# Mutating an antibody Fv against a PC4 C-terminal domain protein

The surface covered by the starting Fv ran along a strand near the target's N-terminus, into the arginine-bearing loop after it, and across to a second loop containing prolines. The target was the transcriptional coactivator p15 (PC4) C-terminal domain-containing protein from Desulfobacca acetoxidans, possibly just one domain of it. Nothing here was measured: all structures and binding effects are computational predictions.

Target sequence: MVKDHDIQVGEVVKSARQTLRFSLRIFKGTKFIDIRTFSPLTEGGEPKPTAKGVSVPPHLWPEFRKVLARVDKALCEQKWLDEEDLCGDEG

Starting Fv: VH: EVQLVESGGGLIQPGGSLRLSCAASGLILSENVMHWVRQAPGKGLEWVSVLITIRDKSYADSVKGRFTISRNNSKNTLYLQMNSLRAEDTAIYYCARLLPTLGLSWGQGTLVTVSS VL: DIQMTQSPSSVSASVGDRVTITCRASQGIGKDLAWYQQKPGKAPQLLIYAASNLQSGVPPRFSGSGSGTDFTLTITSLQPEDFASYYCQQMDDSGILTFGGGTKVEIK

A model of the two together, with the target as the first chain:
């Protein structure tokens, strides 16, 4: 039996209170990369996951990365971001 | 262990400019909401600026138009560019990280003195 | 903008005394309130987050209470290392911070 597992890989700040968290998870024997919005609790404590997110099977990750590279190019072509925004010290 | 180390403070004449730096270790700046907070000698704490994302920045009214918050992710360093400095900008400047619990973790501060 | 009114501005006390510091918000902030301790020449340090939760390493003689607009920091048995300035702080939904004016706890 493979136990449930959760490895936080990193976060992207989404707003003053929310992050997008990238995690490697095992849930009921299934492995996936989880990309999900986390929000703080009103009574404090650690932030918790929201319903907003996507789960990616690990075997799809190589193709997922290729498509993300095309998103970078499309953002610049549409002038939603500059190459400086993608290649600069901001991140 | 997380550390925030401010630098770049000093003595400057009114109208001058300084850039403060906050070098971070033990955390990735792009994954954190970062603040500048200042404290004039013998006075209380005053919020100066927040960097949430490259497009989501805010400033106190007293510094708006004169100060700019930014970061260099490859150097893991936060900056505060201060222009058109005034005597009332004299303070210790702290960088601070917003914790997941919504409290702040502080650096040790750097002193800025604006005087003729 | 939310205003934070902190009182008293100073208190003179002896070791072993119970000290109470209050903050009032100009509008409801739920439990989004932090308390900091600052010793002379040092950076502030987090004591209490979310109104009542002790930060790791903070002695149990410190406690926080309140919600909405009225908040209290209590030190139940003042120790020599507790003579310092104390500040409350809130963060609004846009990430803007507001601090109380501070309370200096001095030895009697």
């Amino acid at each position: 039996m493979v136990k449930d597992h959760d490895i936080q890989v990193g976060e992207v700040v989404k707003s003053a209170r929310q992050t997008l968290r990238f995690s490697l998870r095992i849930f009921k024997g299934t492995k996936f990369i989880d990309i999900r919005t986390f929000s703080p609790l009103t009574e404090g404590g650690e932030p918790k996951p929201t319903a907003k997110g996507v789960s990616v099977p690990p075997h799809l990750w190589p193709e997922f990365r290729k498509v993300l590279a095309r998103v970078d190019k499309a953002l610049c072509e549409q002038k939603w971001l500059d190459e400086e925004d993608l290649c600069g010290d901001e991140g | 262990e997380v550390q925030l180390v401010e630098s770049g403070g000093g003595l400057i004449q009114p109208g001058g400019s300084l850039r403060l730096s906050c070098a971070a270790s033990g955390l990735i700046l792009s994954e954190n909401v970062m603040h500048w907070v200042r404290q004039a000698p013998g006075k209380g704490l005053e919020w100066v600026s927040v960097l949430i994302t490259i497009r989501d920045k805010s400033y106190a009214d007293s510094v708006k138009g004169r100060f700019t918050i930014s970061r260099n992710n490859s150097k893991n360093t936060l900056y505060l560019q201060m222009n058109s400095l005034r005597a009332e900008d004299t303070a210790i400047y702290y960088c601070a990280r917003l914790l997941p619990t919504l409290g702040l973790s502080w650096g040790q501060g750097t002193l800025v003195t604006v005087s003729s | 903008d939310i205003q934070m009114t902190q009182s008293p501005s100073s208190v003179s006390a002896s070791v072993g005394d119970r000290v109470t510091i209050t903050c009032r918000a100009s509008q409801g902030i739920g439990k989004d309130l932090a308390w900091y301790q600052q010793k002379p020449g040092k950076a502030p340090q987090l004591l209490i987050y979310a109104a009542s939760n002790l930060q790791s390493g903070v002695p149990p003689r410190f406690s926080g209470s309140g919600s909405g607009t009225d908040f209290t920091l209590t030190i139940t048995s003042l120790q020599p290392e507790d003579f310092a300035s104390y500040y409350c702080q809130q963060m609004d939904d846009s990430g803007i911070l507001t601090f109380g004016g501070g309370t200096k706890v001095e030895i009697k």

Numbering is sequential along each chain. Binder residues always carry VH or VL, and unprefixed residues belong to the target. Each variant was compared with its parent, the best design up to that point.

## 1. VL Asp93→Glu

VL Asp93, in CDR-L3, formed a salt bridge with Arg17. For the change to glutamate, predicted binding held steady. The salt bridge survived, suggesting that either length of acidic side chain could reach the arginine. The parent was kept.

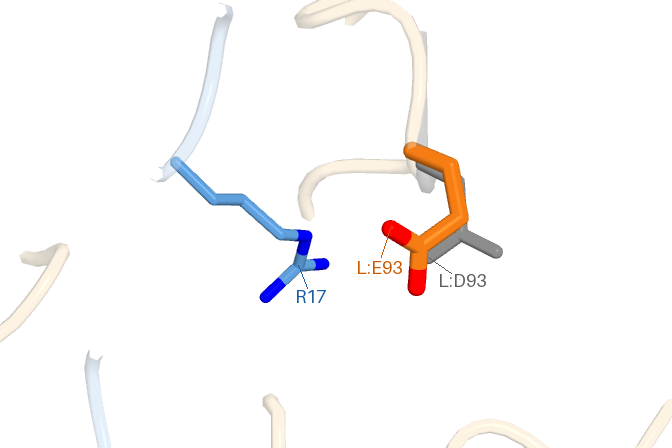
VL Asp93→Glu beside Arg17, with the old side chain gray, the new one orange and target residues blue. In every panel, a dashed line is a polar contact in that particular model; the text counts only contacts that most of the models share.

## 2. VH Ile52→Leu

VH Ile52, in CDR-H2, rested against Ser15 and Ala16. Leucine was predicted to make the Fv bind better. It kept the Ala16 contact, while VH Leu102 gained one with Arg17. Moving the side-chain branch away from the backbone may have eased the fit. This became the parent.

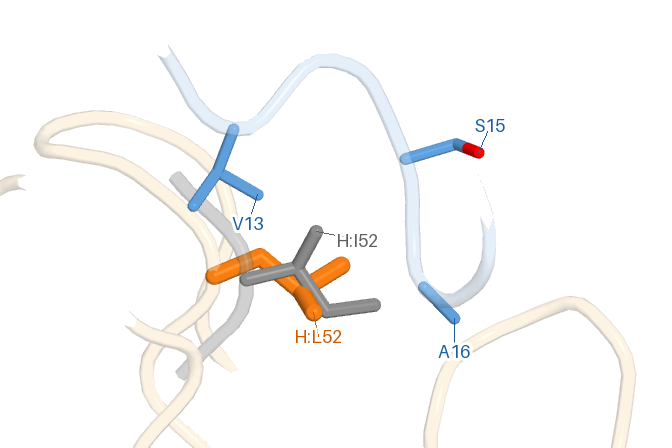
VH Ile52→Leu with Val13, Ser15 and Ala16.

## 3. VH Glu31→His

VH Glu31, in CDR-H1, lay against Gly10 and Glu11 and hydrogen-bonded to the Glu11 backbone. With histidine, the Fv ended up binding far worse in the prediction and could not be placed reliably. Glutamate's reach and backbone hydrogen bond probably helped anchor it on this strand. The parent stayed.

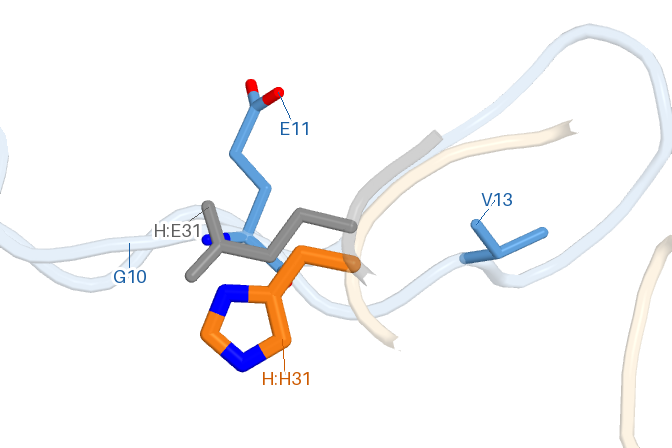
VH Glu31→His with Gly10, Glu11 and Val13.

## 4. VH Pro100→Leu

VH Pro100, in CDR-H3, sat against Pro47. For leucine, predicted binding was lower. The Pro47 contact remained, but VH Leu102 lost Arg17, so proline's rigid ring may have been shaping the binder's loop. The mutation was dropped.

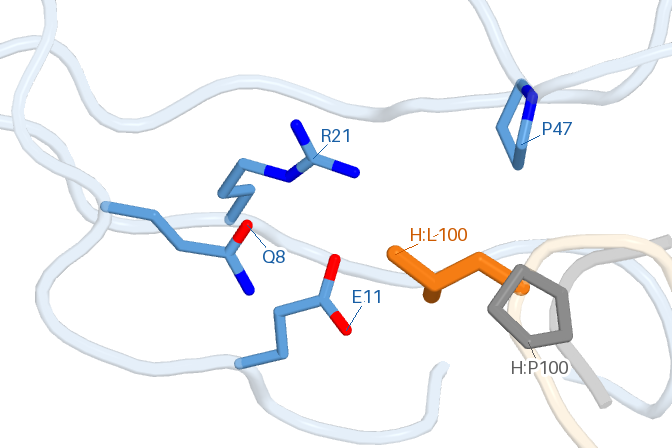
VH Pro100→Leu with Glu11, Arg21 and Pro47.

## 5. VH Thr53→Asn + VH Ile54→Arg

In CDR-H2, VH Thr53 grazed Val13 and VH Ile54 leaned on the C-terminal Gly91. Together the mutations improved predicted binding. VH Arg54 kept Gly91 and formed salt bridges with the helical residues Glu84 and Asp85, whereas VH Asn53 only brushed Gly91. VH Leu52 also gained Val13, and VH Ser74 hydrogen-bonded to Asp89.

Placing a positive charge beside an acidic helix is a plausible explanation, although neither mutation was tested alone. Both were carried forward.

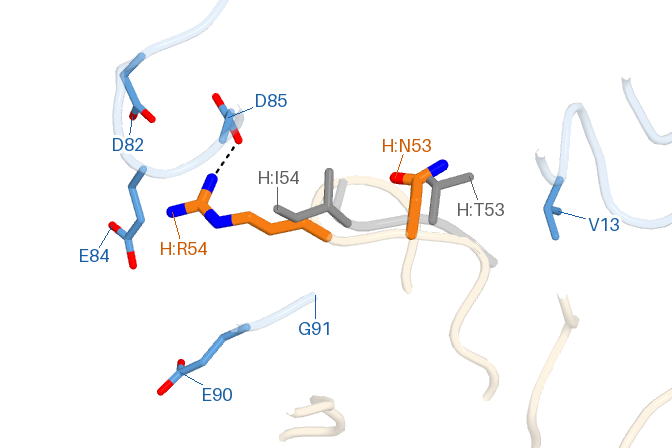
VH Thr53→Asn + VH Ile54→Arg with Val13, Glu84, Asp85 and Gly91.

## 6. VH Leu52→Lys + VH Arg54→Tyr

VH Leu52 touched Val13, and VH Arg54 paired with Glu84 and Asp85. As for this combination, modelled binding ended up worse. VH Lys52 contacted Ala16 instead, and VH Tyr54 lay against Asp85 without a salt bridge. Either the new charge on a nonpolar patch or the lost charge near the helix could have been responsible. Neither was kept.

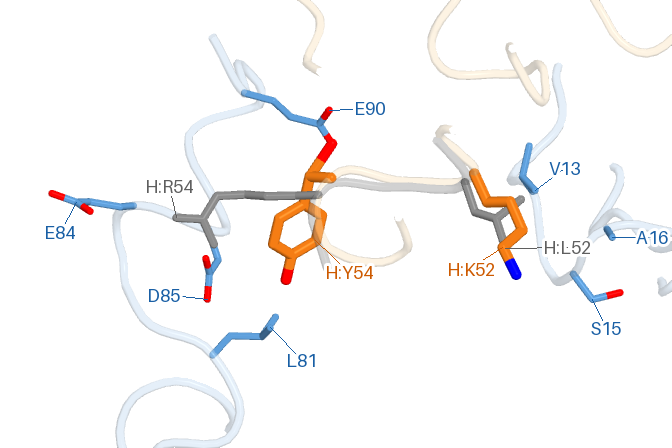
VH Leu52→Lys + VH Arg54→Tyr with Val13, Ala16, Glu84 and Asp85.

## 7. VH Leu98→Val + VH Thr101→Phe

Both CDR-H3 residues were marginal contacts, VH Leu98 with Ala16 and VH Thr101 with Gly45 and Glu46. For this pair, predicted binding was about level. VH Val98 made no lasting contact, VH Phe101 only skimmed Gly45, and VL Met91 lost its packing against Arg17. The aromatic ring apparently found little to bury itself against. The parent stood.

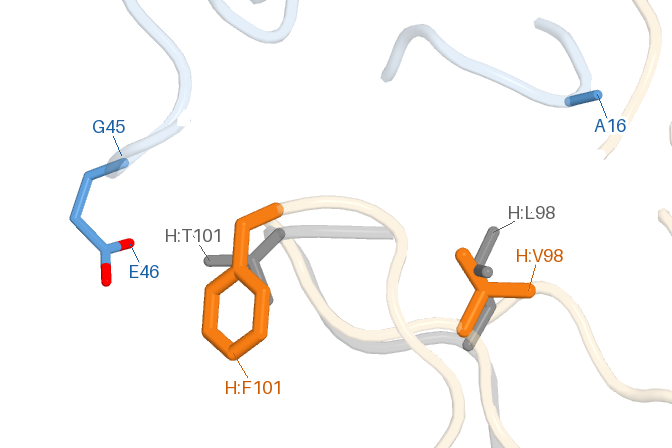
VH Leu98→Val + VH Thr101→Phe with Ala16, Gly45 and Glu46.

## 8. VH Glu31→His + VH Arg54→Phe + VL Met91→Asn

VH Glu31 held Gly10 and Glu11, and VH Arg54 bridged to Glu84 and Asp85. VL Met91, in CDR-L3, covered Ala16 and Arg17, with a backbone hydrogen bond to the latter. The three mutations made the Fv a far worse predicted binder, with no trustworthy placement. VH His31 had done that alone, so little can be inferred about the other two. All were discarded.

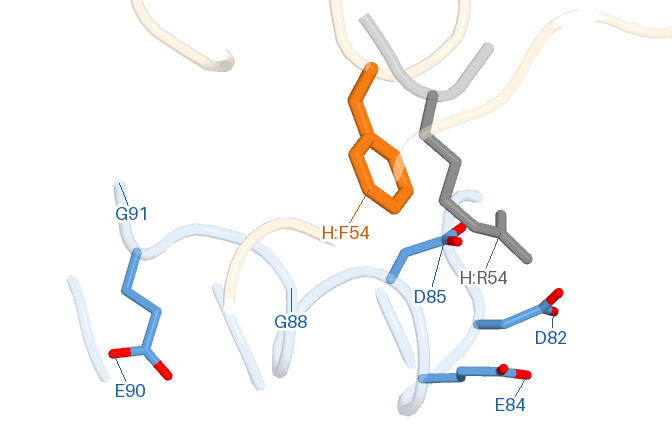
VH Arg54→Phe with Glu84, Asp85 and Gly91.

## 9. VH Glu31→Trp + VH Pro100→Phe

VH Glu31 hydrogen-bonded to the Glu11 backbone, and VH Pro100 met Pro47. With both made aromatic, the Fv ended up binding far worse in the model. VH Trp31 spread over Val9, Gly10 and Glu11 but lacked the hydrogen bond, while VH Phe100 covered Gly45, Glu46 and Pro47. VH Leu52 gained Ser15, and VH Leu102 lost Arg17. Broader contact seemingly could not replace a specific polar bond and a rigid loop. The parent remained.

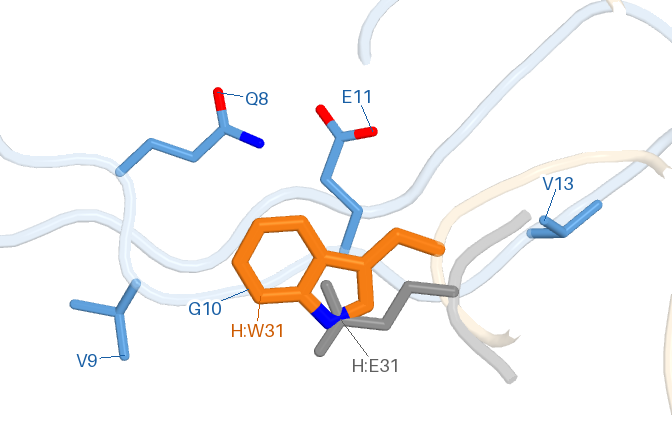
VH Glu31→Trp with Val9, Gly10 and Glu11.

## 10. VH Leu102→Tyr + VL Ser94→Asn

VH Leu102, in CDR-H3, lay against Arg17 and Pro40, and VL Ser94 grazed Ala16. For these mutations, predicted binding fell. VH Tyr102 kept both contacts and added a hydrogen bond to the Arg17 backbone, while VL Asn94 stayed peripheral. VH Ser74 lost its backbone hydrogen bond to Asp89, but the local contacts do not explain the decline. The pair was dropped.

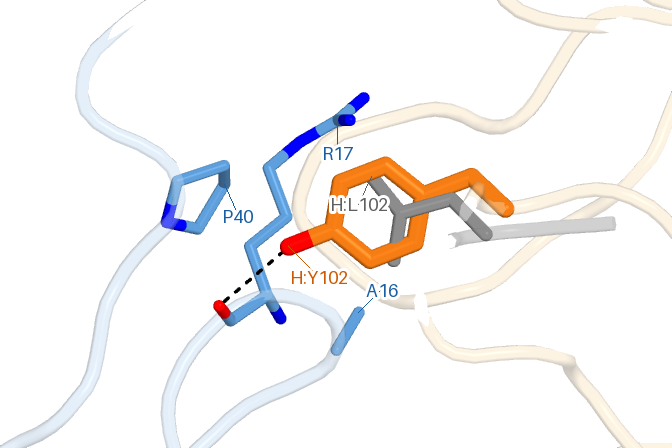
VH Leu102→Tyr with Ala16, Arg17 and Pro40.

## 11. VH Asn32→Asp + VH Thr101→Phe + VL Lys31→Asp

All three made only light contact: VH Asn32 with Val13, VH Thr101 with Gly45 and Glu46, and VL Lys31 with Thr42. The mutations made predicted binding far worse, leaving the Fv's position uncertain. VH Phe101 had been tolerated in variant 7, so suspicion falls on the aspartates, which added negative charge near acidic stretches of the target. The parent was retained.

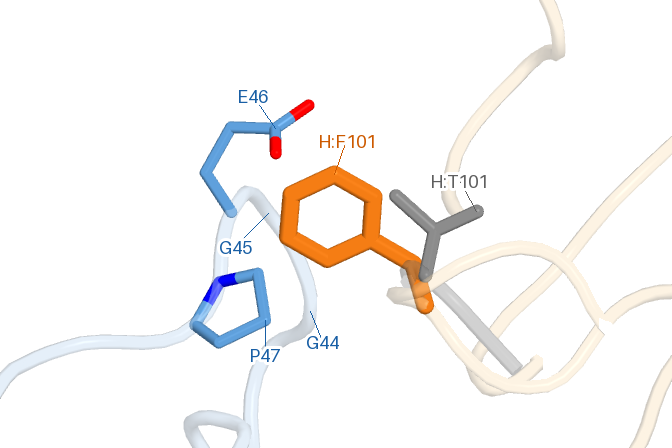
VH Thr101→Phe, with the variant laid onto the parent's pose, beside Gly45, Glu46 and Pro47.

## 12. VH Arg54→Lys + VL Asp93→Ile

VH Arg54 formed salt bridges with Glu84 and Asp85, as VL Asp93 did with Arg17. As for this pair, the Fv was expected to bind worse. Neither replacement made a salt bridge, and both barely reached the target. The VH Ser74 backbone bond to Asp89 and the VH Leu102 contact with Arg17 also went. Losing charge pairs at two sites probably contributed, and neither mutation was kept.

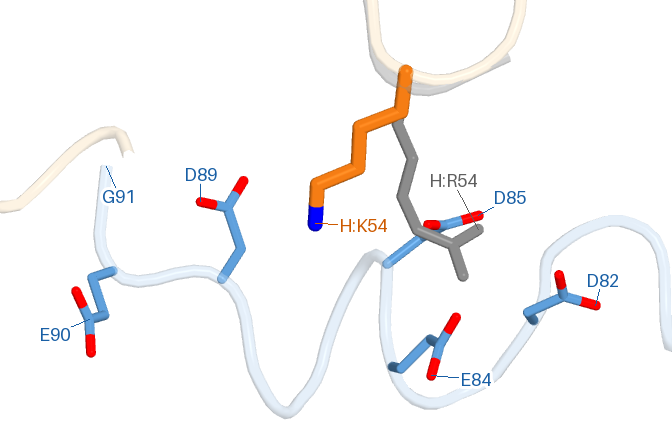
VH Arg54→Lys with Glu84, Asp85 and Asp89.

## 13. VH Asp56→Asn + VH Leu102→Gly + VL Gly30→Ser

VH Asp56 and VL Gly30 had no consistent target contact, while VH Leu102 touched Arg17 and Pro40. For this trio, predicted binding was higher. VH Asn56 and VH Gly102 made no stable contact, and VL Ser30 merely brushed Thr42. The gains appeared on other residues: VH Leu52 with Ser15, VH Arg55 with Asp85, and VH Thr101 with Glu46.

Removing a negative charge may have suited the acidic target, or glycine may have let CDR-H3 settle differently, but no mutation was isolated. All three entered the parent.

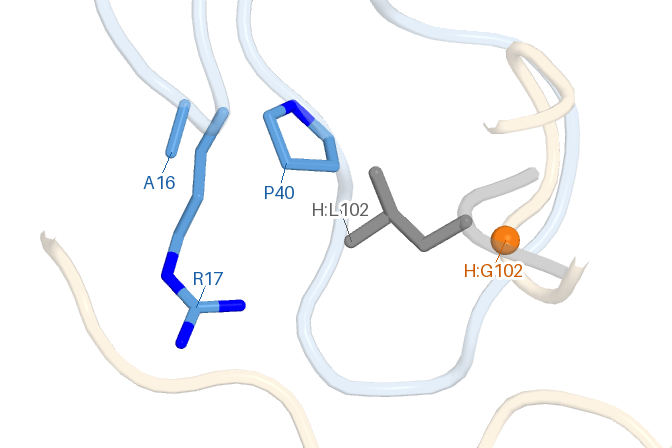
VH Leu102→Gly with Ala16, Arg17 and Pro40.

## 14. VL Met91→Gln + VL Asp92→Ser

Both CDR-L3 residues made backbone hydrogen bonds to Arg17, and VL Met91 also nestled against Ala16 and Arg17. The mutations made the Fv bind far worse in the prediction. VL Gln91 kept the hydrogen bond but lost the packing, and VL Ser92 made only glancing contact. CDR-H2 also lost contacts with Ala16, Asp85 and Gly91, suggesting that a looser hold on Arg17 unsettled the wider interface. The parent stayed.

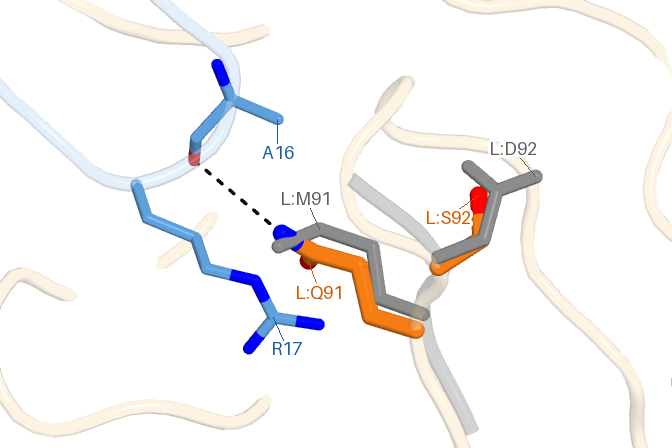
VL Met91→Gln + VL Asp92→Ser with Ala16 and Arg17.

## 15. VH Arg54→Lys + VL Asp92→Asn

VH Arg54 now engaged Glu90 as well as Glu84 and Asp85, and VL Asp92 bonded to Arg17 through its backbone. With these conservative changes, modelled binding ended up worse. VL Asn92 kept its bond, but VH Lys54 retained only the Asp85 salt bridge, and VH Arg55 lost packing against Leu81 and Asp85. Lysine may span several acids less well than arginine, though the lost charge near Arg17 could also have mattered. Both were discarded.

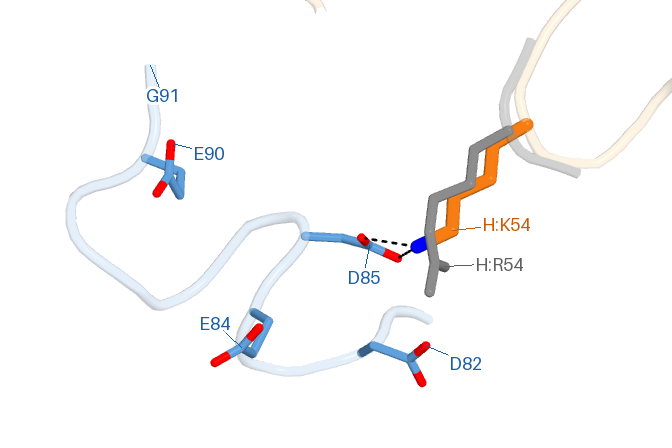
VH Arg54→Lys with Glu84, Asp85 and Glu90.

## 16. VH Arg54→Ile + VL Met91→Ile

VH Arg54 sat among Glu84, Asp85 and Glu90, and VL Met91 covered Ala16 and Arg17. For the two isoleucines, predicted binding was far lower. VH Ile54 kept Asp85 and Glu90 without salt bridges, and VH Arg55 lost its hold on Leu81, Asp82 and Asp85. VL Ile91 hardly reached Arg17, so hydrophobicity alone may not substitute for methionine's long, unbranched shape. The parent was unchanged.

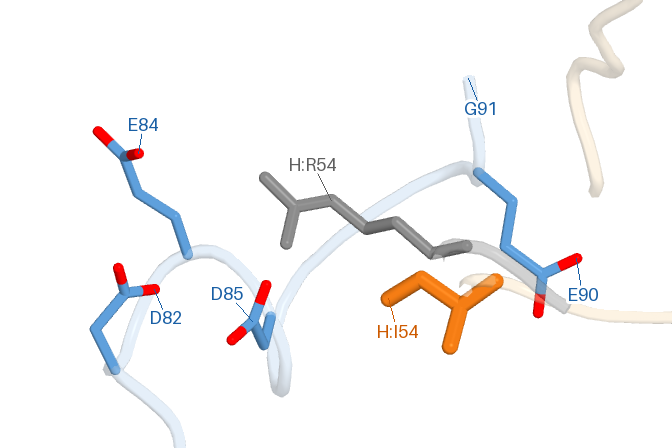
VH Arg54→Ile with Glu84, Asp85 and Glu90.

## 17. VH Leu98→Ser + VH Gly102→Leu

VH Leu98 grazed Ala16, and VH Gly102 had no lasting contact. The pair made no real difference to predicted binding. VH Ser98 lost touch with the target, VH Leu102 recovered Arg17 and Pro40, and VH Arg71 gained Gly91. However, VL Met91 and VL Asp92 each gave up an interaction with Arg17, and VH Leu52 lost Ala16. Gains and losses may have cancelled, and glycine was evidently not essential. The parent stood.

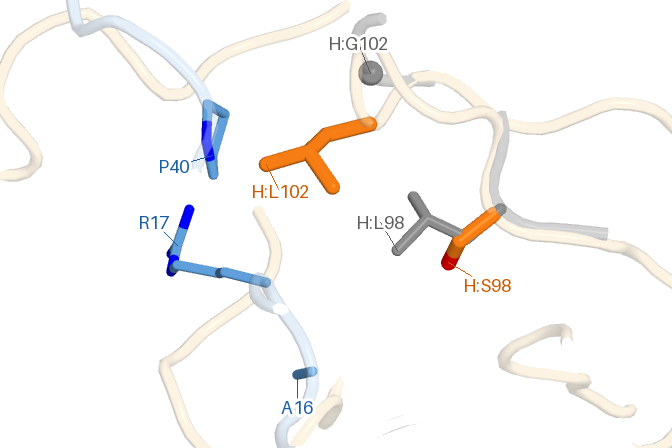
VH Leu98→Ser + VH Gly102→Leu with Ala16, Arg17 and Pro40.

## 18. VH Arg54→Ile + VH Asn56→Asp

VH Arg54 bridged to Glu84 and Asp85 and contacted Glu90, while VH Asn56 stayed clear of the target. As for these two reversions, the Fv was predicted to bind about as well as before. VH Ile54 touched only Asp85, and VH Asp56 made no steady contact. VH Leu52 lost Val13 and Ser15, and VH Arg55 lost Leu81.

The contacts do not explain this tolerance. It cautions against crediting VH Arg54 or VH Asn56 alone for earlier gains, and points toward VL Ile91 as the larger problem in variant 16. The parent was kept.

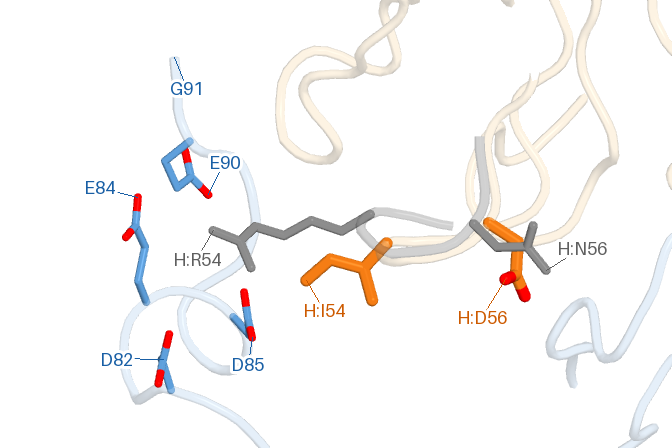
VH Arg54→Ile + VH Asn56→Asp with Glu84, Asp85 and Glu90.

## What this target wants from a binder

The best design was variant 13, carrying VH Ile52→Leu + VH Thr53→Asn + VH Ile54→Arg + VH Asp56→Asn + VH Leu102→Gly + VL Gly30→Ser. It was predicted to bind far better than the starting Fv, with a confidently modelled interface.

Final Fv: VH: EVQLVESGGGLIQPGGSLRLSCAASGLILSENVMHWVRQAPGKGLEWVSVLLNRRNKSYADSVKGRFTISRNNSKNTLYLQMNSLRAEDTAIYYCARLLPTGGLSWGQGTLVTVSS VL: DIQMTQSPSSVSASVGDRVTITCRASQGISKDLAWYQQKPGKAPQLLIYAASNLQSGVPPRFSGSGSGTDFTLTITSLQPEDFASYYCQQMDDSGILTFGGGTKVEIK

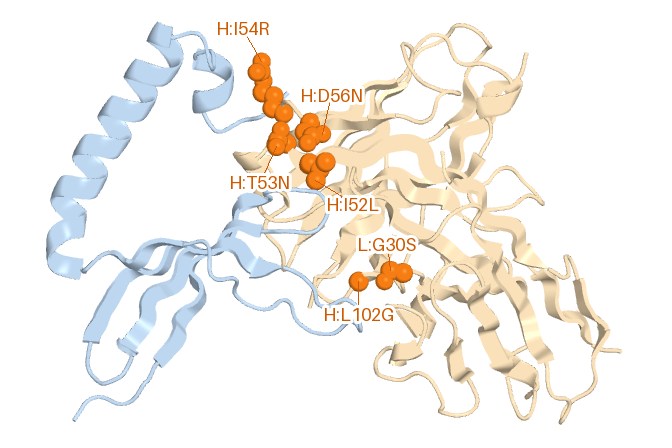
The whole final complex, with the target pale blue, the binder pale orange and side chains that differ from the start as orange spheres.

Along the target's strand and adjoining loop, the predictions favor VH Glu31 bonding to the Glu11 backbone, with VH Val33 on Val13 and VH Leu52 across Val13, Ser15 and Ala16. Against Pro47, they favor the compact, rigid VH Pro100.

Around Arg17, they favor a flexible nonpolar side chain at VL Met91, backbone hydrogen bonds from VL Met91 and VL Asp92, and salt bridges from VL Asp32 and VL Asp93, where glutamate also served.

The acidic C-terminal region was met by VH Arg54, VH Arg55 and framework VH Arg71, with hydrogen bonds from VH Lys57, VH Asn73 and VH Ser74. Arginine looks a good match at VH position 54, although isoleucine was tolerated in one combination. VH positions 98, 101 and 102 appeared more forgiving.

The predictions argue most directly against replacing VH Glu31 or VH Pro100. On evidence from combined mutations, they also discourage changing VL Met91, putting lysine at VH position 52 or 54, and adding acids at VH position 32 and VL position 31. Extra aromatic bulk brought no predicted gain in any variant that carried it.